The target is a thermonuclease family protein from Nitrobacteraceae, possibly a single domain of it: MRLYGIDAPEHDQLCRDPHGGHCRCGQVAANALVTFIGRQTLTCVEVDRDRYGRSAAVCSAGKVDLADWLVRGGLAIDWPRYSRGDHTPAEVDARSKRSGIWNGEFVEPWRYRLCVSAGGRPTGCSDEPMGRQQ

The starting design is a 68-residue minibinder: MSKLKKELRKAAKFLGGGKILIESDEYGTIFAEKKDGIITFKAVLSDKIKSMDEIENIFDSIADILNE

Structure prediction before any mutation:
Amino acid sequence: MRLYGIDAPEHDQLCRDPHGGHCRCGQVAANALVTFIGRQTLTCVEVDRDRYGRSAAVCSAGKVDLADWLVRGGLAIDWPRYSRGDHTPAEVDARSKRSGIWNGEFVEPWRYRLCVSAGGRPTGCSDEPMGRQQ
Amino acid sequence: MSKLKKELRKAAKFLGGGKILIESDEYGTIFAEKKDGIITFKAVLSDKIKSMDEIENIFDSIADILNE
């Protein structure tokens, strides 16, 4: 069950901190979510299925949508292909506050995955290999 | 089918009623219940989990068994 409309850095994906050093942003995101969930009850409702049959769900802890919380913290980004802009306000908030990955540089997780699937290494695929900035 | 899903099926049969409880060093302690098409989780996830993909995979596997 995937969280609806967001994309988080992969396990092996690296981001750049504000000093240009590498950080394990995928692990940071997972650790933050584990800590946030704690002992809270999560309520999940399926809202979509992808073409591989994998469920996408909106999950909440109390009044907090987990996907929105992750994006607002700079731990994931809005995935426009699958969201209809539902996480844009959270992403704007994270970007303006330089939260999480917005405090440095990163490659979108979907671009990272394409690079790895083409045979790239995690380190190279975590940077812009062609020197592109956008 | 993974080793995980076999263990989850055993856990579901043990409790019945659309419920699963697992206690594992790898995943943590997770209780899940399906009622009226809604799945709820109560979880203290293991600190051995290091990716969002692992979190989503355990919840997806649980949901798959509860939806069978």
């Amino acid at each position: 069950m995937r969280l609806y409309g967001i994309d988080a850095p992969e396990h092996d994906q690296l981001c750049r901190d504000p000093h240009g050093g590498h950080c394990r942003c995928g692990q940071v995101a997972a650790n933050a979510l584990v800590t946030f969930i704690g002992r809270q009850t999560l309520t999940c409702v399926e809202v979509d299925r992808d073409r591989y049959g994998r469920s996408a769900a909106v999950c909440s802890a109390g009044k907090v949508d987990l996907a929105d919380w992750l994006v607002r913290g700079g731990l994931a980004i809005d995935w426009p292909r699958y969201s209809r802009g539902d996480h844009t306000p959270a992403e704007v908030d994270a970007r303006s506050k330089r939260s999480g990955i917005w405090n440095g540089e990163f490659v979108e997780p979907w671009r990272y995955r394409l690079c790895v699937s083409a045979g790239g290494r995690p380190t190279g695929c975590s940077d812009e290999p062609m020197g592109r900035q956008q | 089918m993974s080793k995980l899903k076999k263990e989850l099926r055993k856990a579901a049969k043990f409790l019945g009623g659309g419920k699963i409880l697992i206690e594992s060093d790898e995943y943590g302690t997770i209780f899940a219940e399906k009622k009226d098409g809604i799945i709820t989780f109560k979880a203290v996830l293991s600190d051995k989990i290091k990716s969002m993909d692992e979190i989503e995979n355990i919840f997806d596997s649980i949901a798959d068994i509860l939806n069978e």

The site has two parts. The binder's fourth strand pairs with a target strand, forming backbone hydrogen bonds to Leu42 and Cys44. Alongside it, the binder's second helix covers the target's Ala30 and Leu33 and reaches the loop at Met1, Arg2 and Leu3. All structures and binding changes described here are a computational model's predictions, not observations.

## Variant 1: positions 52 and 53

Changing Met52 to Phe and Asp53 to Glu, both in the binder's helix, is predicted to improve binding. The ring keeps methionine's contacts with the target's Ala8 and Leu33, trading Ala29 and Ala30 for Leu70. Glu53 remains near the like charge of the target's Glu10. The binder's Ile55 also gains Val34, and its Phe59 gains Ile37. Better hydrophobic packing may be responsible, though this variant cannot separate the substitutions. Both are carried forward.

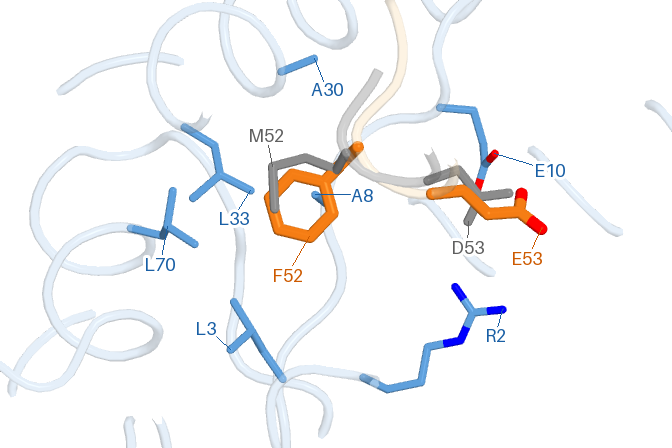
Met52 to Phe and Asp53 to Glu, with old side chains in gray, new ones in orange, and target residues including Ala8, Glu10, Leu33 and Leu70 in blue. Only one of the repeated predictions is pictured each time, with dashes for its possible hydrogen bonds; the text follows the consensus of the predictions, so the two can differ.

## Variant 2: positions 55 and 60

With Ile55 to Leu and Asp60 to Ser in the helix, the design is expected to be a weaker binder than the best design so far. Leu55 loses isoleucine's hold on the target's Ala30, Leu33 and Val34, and Ser60 loses aspartate's hydrogen bond to the Met1 backbone. The binder shifts and both backbone bonds between the strands disappear, so the loss may reflect the altered pose more than either side chain. Neither is kept.

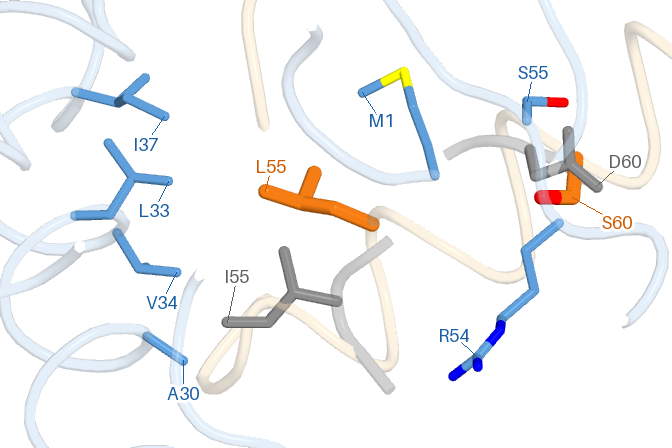
Ile55 to Leu and Asp60 to Ser, with the target's Met1, Ala30, Leu33 and Val34.

## Variant 3: position 57

Asn57 to Gly is predicted to impair binding. Asparagine hydrogen-bonds from the helix to the target's Arg2, while glycine makes no lasting contact. Glycine also tends to destabilize helices, which could add to the cost. Asn57 stays.

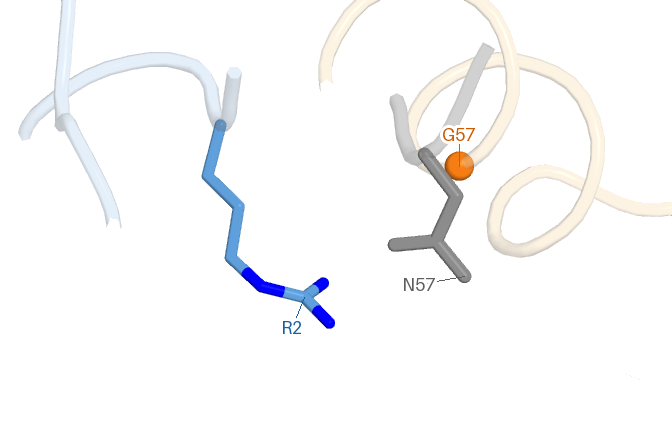
Asn57 to Gly, with the target's Arg2.

## Variant 4: position 53

Glu53 to Met leaves predicted binding about the same. Methionine removes a negative charge near the target's Glu10 and only grazes that residue. Any repulsion there seems to cost little, and Glu53 remains.

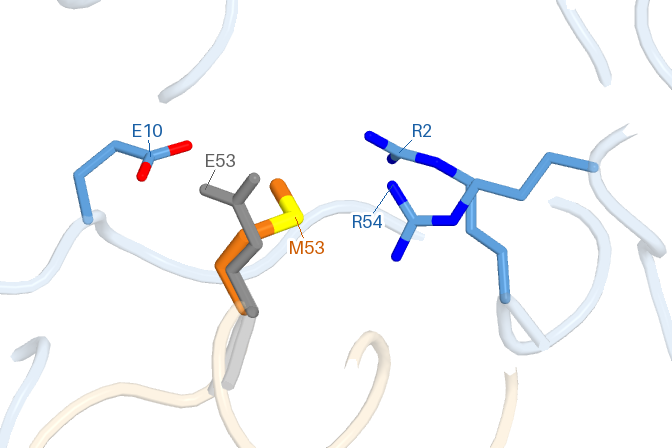
Glu53 to Met, with the target's Arg2, Glu10 and Arg54.

## Variant 5: position 52

Reverting Phe52 to Met makes the design less likely to bind, by the model. Methionine regains the target's Ala29 and Ala30 but gives up Leu70. The binder's Glu56 also loses its hydrogen bond to the Leu3 backbone, and its Phe59 loses Ile37. This isolates position 52 and suggests that the ring helps in this design, perhaps by reaching Leu70. Phe52 is retained.

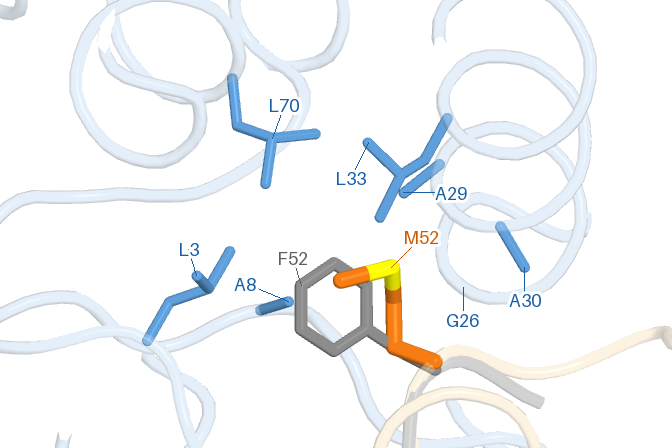
Phe52 to Met, with the target's Ala8, Ala29, Ala30, Leu33 and Leu70.

## Variant 6: positions 39 and 59

Ile39 to Val in the strand, together with Phe59 to Asp in the helix, is expected to give a far weaker binder. The model can no longer place it reliably. Before, Ile39 bonded to the target's Cys44 through its backbone, and Phe59 rested on Ile37 and Leu42. Valine could make the same backbone bond, so a charge on that hydrophobic patch is the likelier problem, though it is not tested alone. Both are discarded.

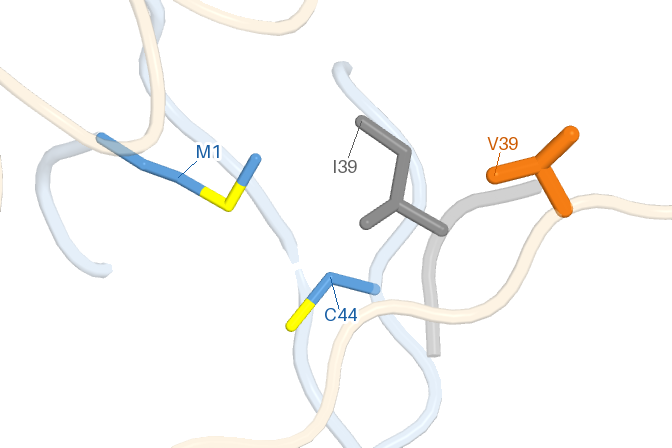
Ile39 to Val, with the variant laid onto the earlier design's pose beside the target's Met1 and Cys44.

## Variant 7: position 43

Ala43 to Pro, in the binder's strand, is predicted to improve binding. Alanine only brushes the target's Ile37 and Gly38, whereas proline packs against Ile37 and Leu42. Proline often disrupts strands, but here its nonpolar ring appears to suit the surface. The gain comes even though the binder's Glu56 loses its backbone bond to Met1 and its Phe59 leaves Ile37. Pro43 joins the best design so far.

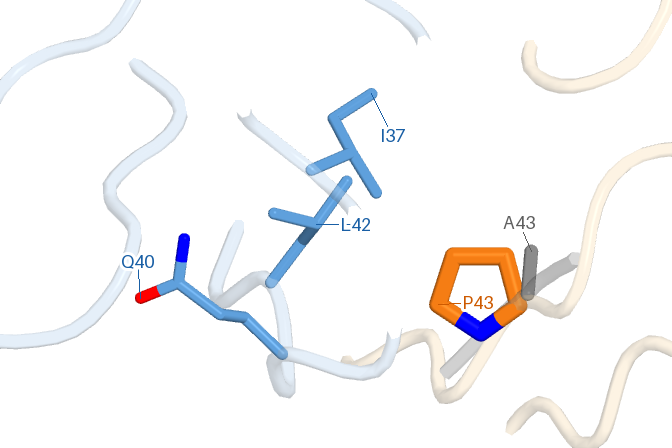
Ala43 to Pro, with the target's Ile37, Gln40 and Leu42.

## Variant 8: position 38

Predicted binding is essentially unchanged by Ile38 to Val. Both branched side chains sit against the target's Val45 from the binder's strand, so the extra carbon seems dispensable. The design keeps Ile38.

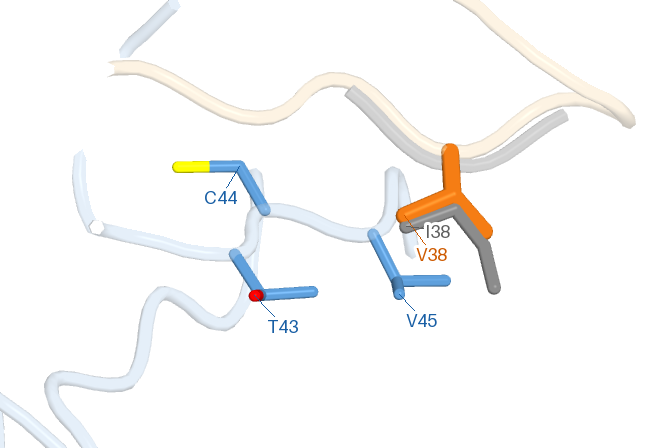
Ile38 to Val, with the target's Thr43, Cys44 and Val45.

## Variant 9: position 55

Ile55 to Glu makes the design far less likely to bind, by the model. Isoleucine lies against the target's Ala30, Leu33 and Val34, and with glutamate no dependable complex emerges. Those nonpolar side chains offer nothing to compensate a buried charge, which probably explains the large loss. Ile55 stays.

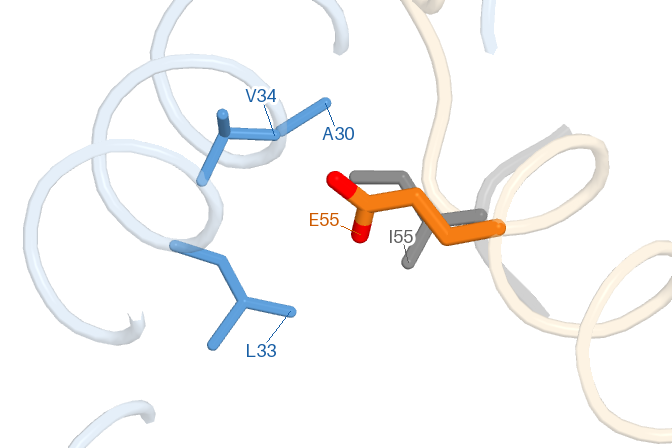
Ile55 to Glu, with the target's Ala30, Leu33 and Val34.

## Variant 10: position 59

Phe59 to Leu makes little difference to predicted binding. The ring packs against the target's Leu42, while leucine only skims Leu42 and Met1. Elsewhere, the binder's Phe52 gains Leu3 and its Asn57 bonds to Arg2, possibly offsetting the looser fit. An aromatic ring appears optional here, but Phe59 is retained.

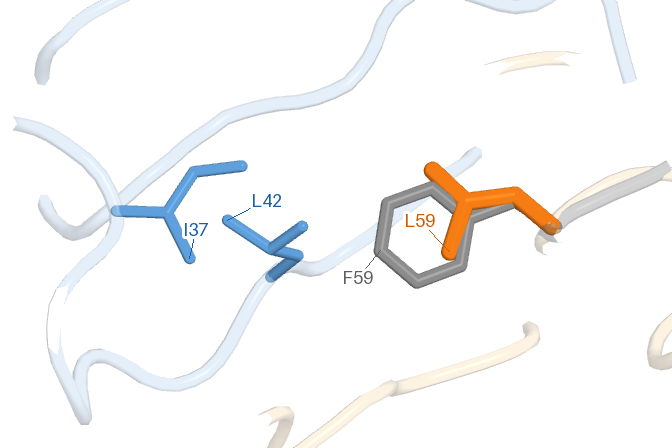
Phe59 to Leu, with the target's Ile37 and Leu42.

## Variant 11: positions 38 and 53

Combining Ile38 to Arg with Glu53 to Ile is predicted to impair binding. Arg38 keeps the target's Val45 and adds Thr43, while Ile53 removes the charge near Glu10 and finds no stable partner. The binder's Glu56 even regains its backbone bond to Met1. These contacts do not explain the loss, and neither substitution is adopted.

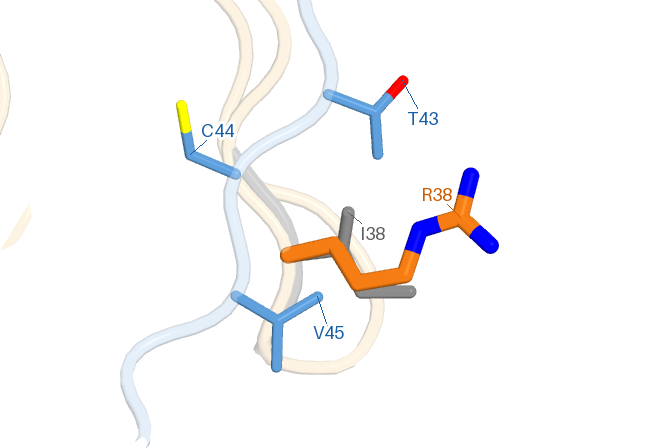
Ile38 to Arg, with the target's Thr43, Cys44 and Val45.

## Variant 12: positions 56 and 63

A weaker binder is expected from Glu56 to Met and Ala63 to Gln, both in the helix. Glutamate lies against the target's Arg2 and hydrogen-bonds to the Leu3 backbone, whereas methionine merely packs on Leu3. Gln63 adds faint contacts with the target's Glu46 and Ser55 to alanine's brush with Met1, and the binder's Ile38 loses Val45. The missing hydrogen bond is a plausible cause, though not an isolated one. Both are dropped.

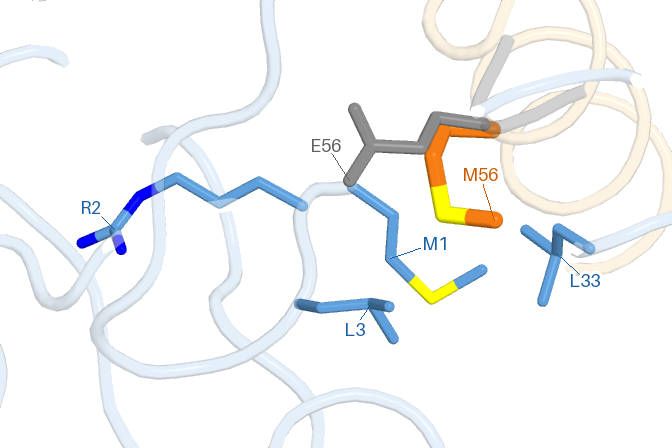
Glu56 to Met, with the target's Met1, Arg2, Leu3 and Leu33.

## Variant 13: positions 55 and 60

Ile55 to Leu and Asp60 to Ser, now in a design containing Pro43, leave predicted binding roughly level. Leu55 preserves the packing on the target's Ala30, Leu33 and Val34, and Ser60 preserves the hydrogen bond to the Met1 backbone. Both side chains can apparently do the job when the pose holds. Pro43, the only difference from variant 2, may help hold it. The pair is not carried forward.

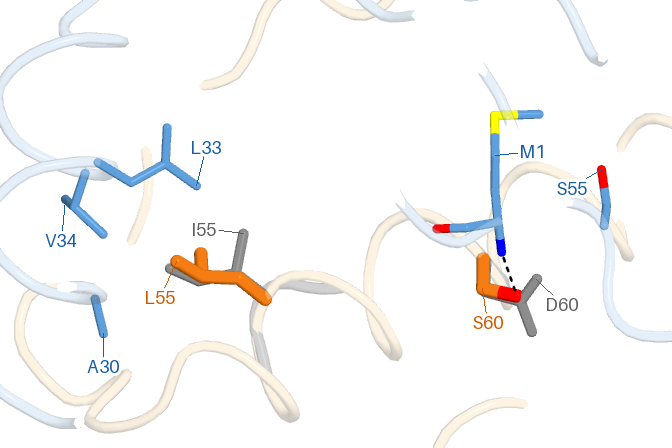
Ile55 to Leu and Asp60 to Ser, with the target's Met1, Ala30, Leu33 and Val34.

## Variant 14: positions 56 and 63

With Glu56 to Arg and Ala63 to Leu, the design is less likely to bind, by the model. Arg56 loses glutamate's contacts with the target's Arg2 and Leu3, barely reaching Met1 and Asp7. Leu63 gains the target's Cys44, and the binder's Asn67 bonds to Arg49 and Ser55, while its Val44 loses Arg39. As in variant 12, the missing bond to Leu3 may matter, and a positive charge near Arg2 could add repulsion. Neither substitution is kept.

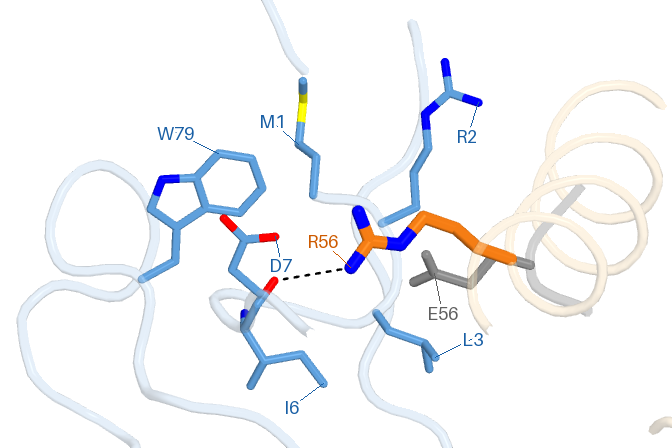
Glu56 to Arg, with the target's Met1, Arg2, Leu3 and Asp7.

## Variant 15: positions 38 and 60

Ile38 to Val plus Asp60 to Tyr is predicted to impair binding. Val38 slips off the target's Val45, only grazing Thr43 and Cys44. Tyr60 still touches Met1 but lacks aspartate's hydrogen bond to its backbone. Since Val38 alone made little difference, the bulky tyrosine is the likelier cause. The best design so far stands.

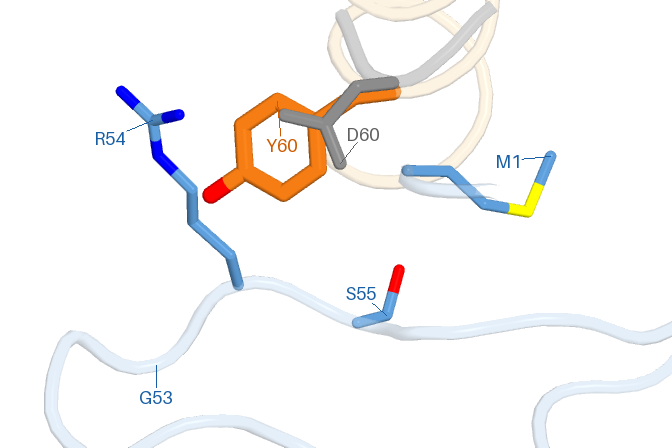
Asp60 to Tyr, with the target's Met1, Gly53, Arg54 and Ser55.

## Variant 16: positions 53 and 67

Glu53 to Asp and Asn67 to Asp, both in the helix, are expected to give a stronger binder. The shorter Asp53 no longer sits close to the target's Glu10 and lightly touches Arg2. Asp67 gives up asparagine's faint contact with the target's Arg49. More favorable electrostatics is possible, but removing the charge at 53 did not help earlier, and these sparse contacts leave the gain unexplained. Both are carried forward.

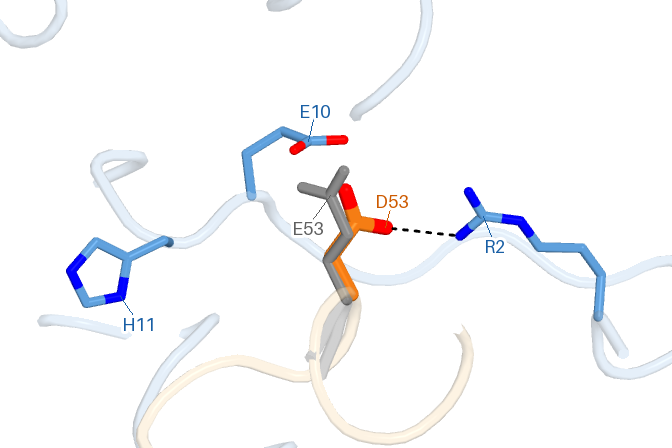
Glu53 to Asp, with the target's Arg2, Glu10 and His11.

## Variant 17: position 52

Phe52 to Met, made on this updated design, has little effect on predicted binding. Methionine covers the ring's target partners, Ala8, Leu33 and Leu70, plus Ala29 and Ala30. In variant 5 it missed Leu70, so reaching that residue may matter more than being aromatic. Phe52 remains.

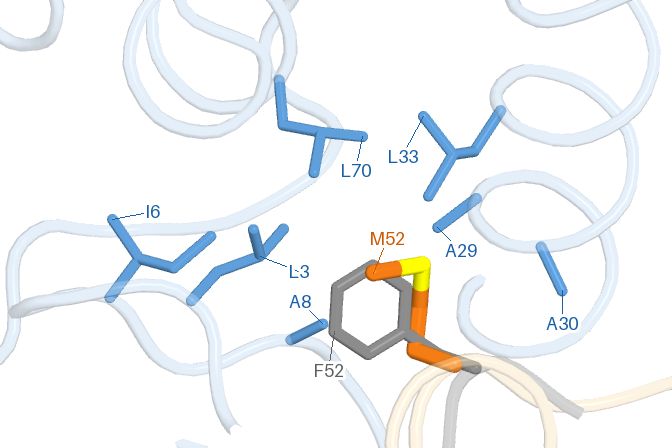
Phe52 to Met, with the target's Ala8, Ala29, Ala30, Leu33 and Leu70.

## Variant 18: positions 38 and 52

With Ile38 to Leu and Phe52 to Ile, the design is about as likely to bind as before, by the model. Leu38 keeps the target's Val45, and Ile52 keeps Ala8, Leu33 and Leu70 while adding Ala29 and Ala30. The binder's Lys50 gains Gln27, but its Ile55 loses Ala30 and Val34. Both positions seem to tolerate other hydrophobic shapes, though neither substitution is adopted.

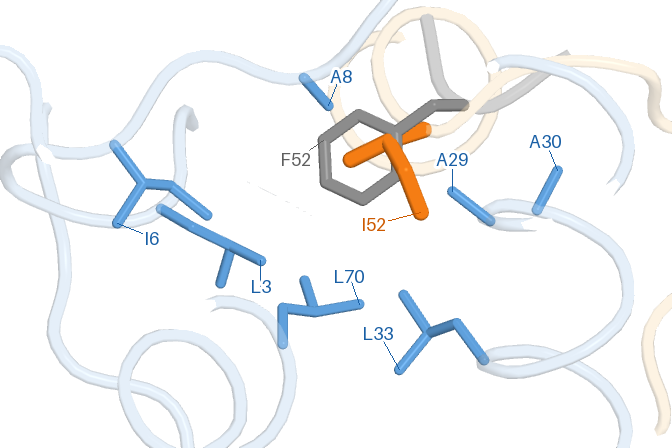
Phe52 to Ile, with the target's Ala8, Ala29, Ala30, Leu33 and Leu70.

## Variant 19: position 59

Phe59 to Tyr is predicted to impair binding. Either ring packs against the target's Leu42, but with tyrosine the binder's Pro43 loses that residue. Its Phe41 gains Leu42, and its Glu56 regains the backbone bond to Met1. The added hydroxyl may sit poorly on this nonpolar patch, although the contacts do not settle it. Phe59 stays.

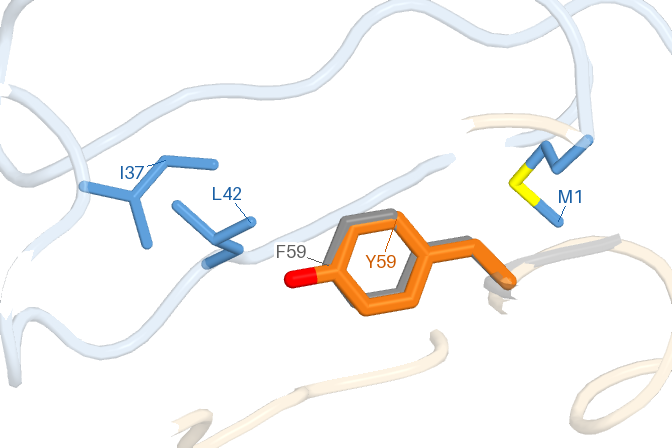
Phe59 to Tyr, with the target's Met1, Ile37 and Leu42.

## What this target wants

The best design overall is variant 16: MSKLKKELRKAAKFLGGGKILIESDEYGTIFAEKKDGIITFKPVLSDKIKSFDEIENIFDSIADILDE

It differs from the start by Ala43 to Pro, Met52 to Phe and Asn67 to Asp, with position 53 back at aspartate. It is expected to be a far stronger binder than the starting design, and the model is confident in its interface.

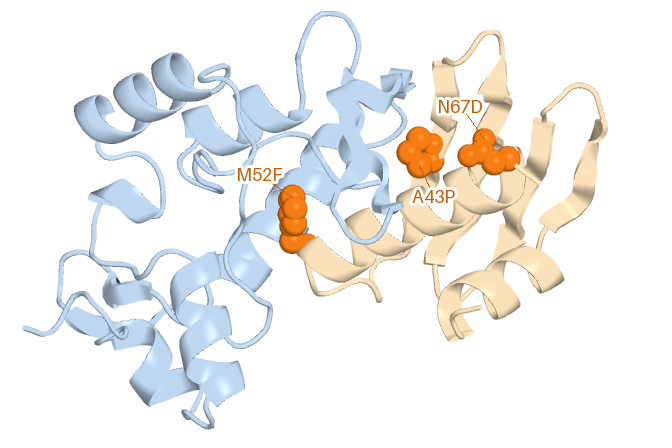
The final complex, with the target in pale blue, the binder in pale orange, and side chains that differ from the start as orange spheres.

The predictions favor a binder strand whose residues 39 and 41 pair with the backbone of the target's Cys44 and Leu42. Along that strand, Ile, Val or Leu at 38 can meet the target's Val45, and proline at 43 packs against Ile37 and Leu42.

On the helix, they favor a hydrophobic residue at 52 that reaches the target's Leu70, most consistently Phe. Position 55 suits Ile against Ala30, Leu33 and Val34, with Leu tolerated in some settings, and 59 suits Phe or Leu near Leu42. The target's first three residues call for polar partners: Glu56 for the Leu3 backbone, Asn57 for Arg2, and a small hydrogen-bonding residue at 60 for the Met1 backbone. Aspartates at 53 and 67 are favored as a pair, for unclear reasons.

The model most strongly disfavors a negative charge on the hydrophobic face, at 55 and probably at 59. Tyrosine at 59 and glycine at 57 are also best avoided, as are, less certainly, substitutions that give up the hydrogen bonds at 56 and 60.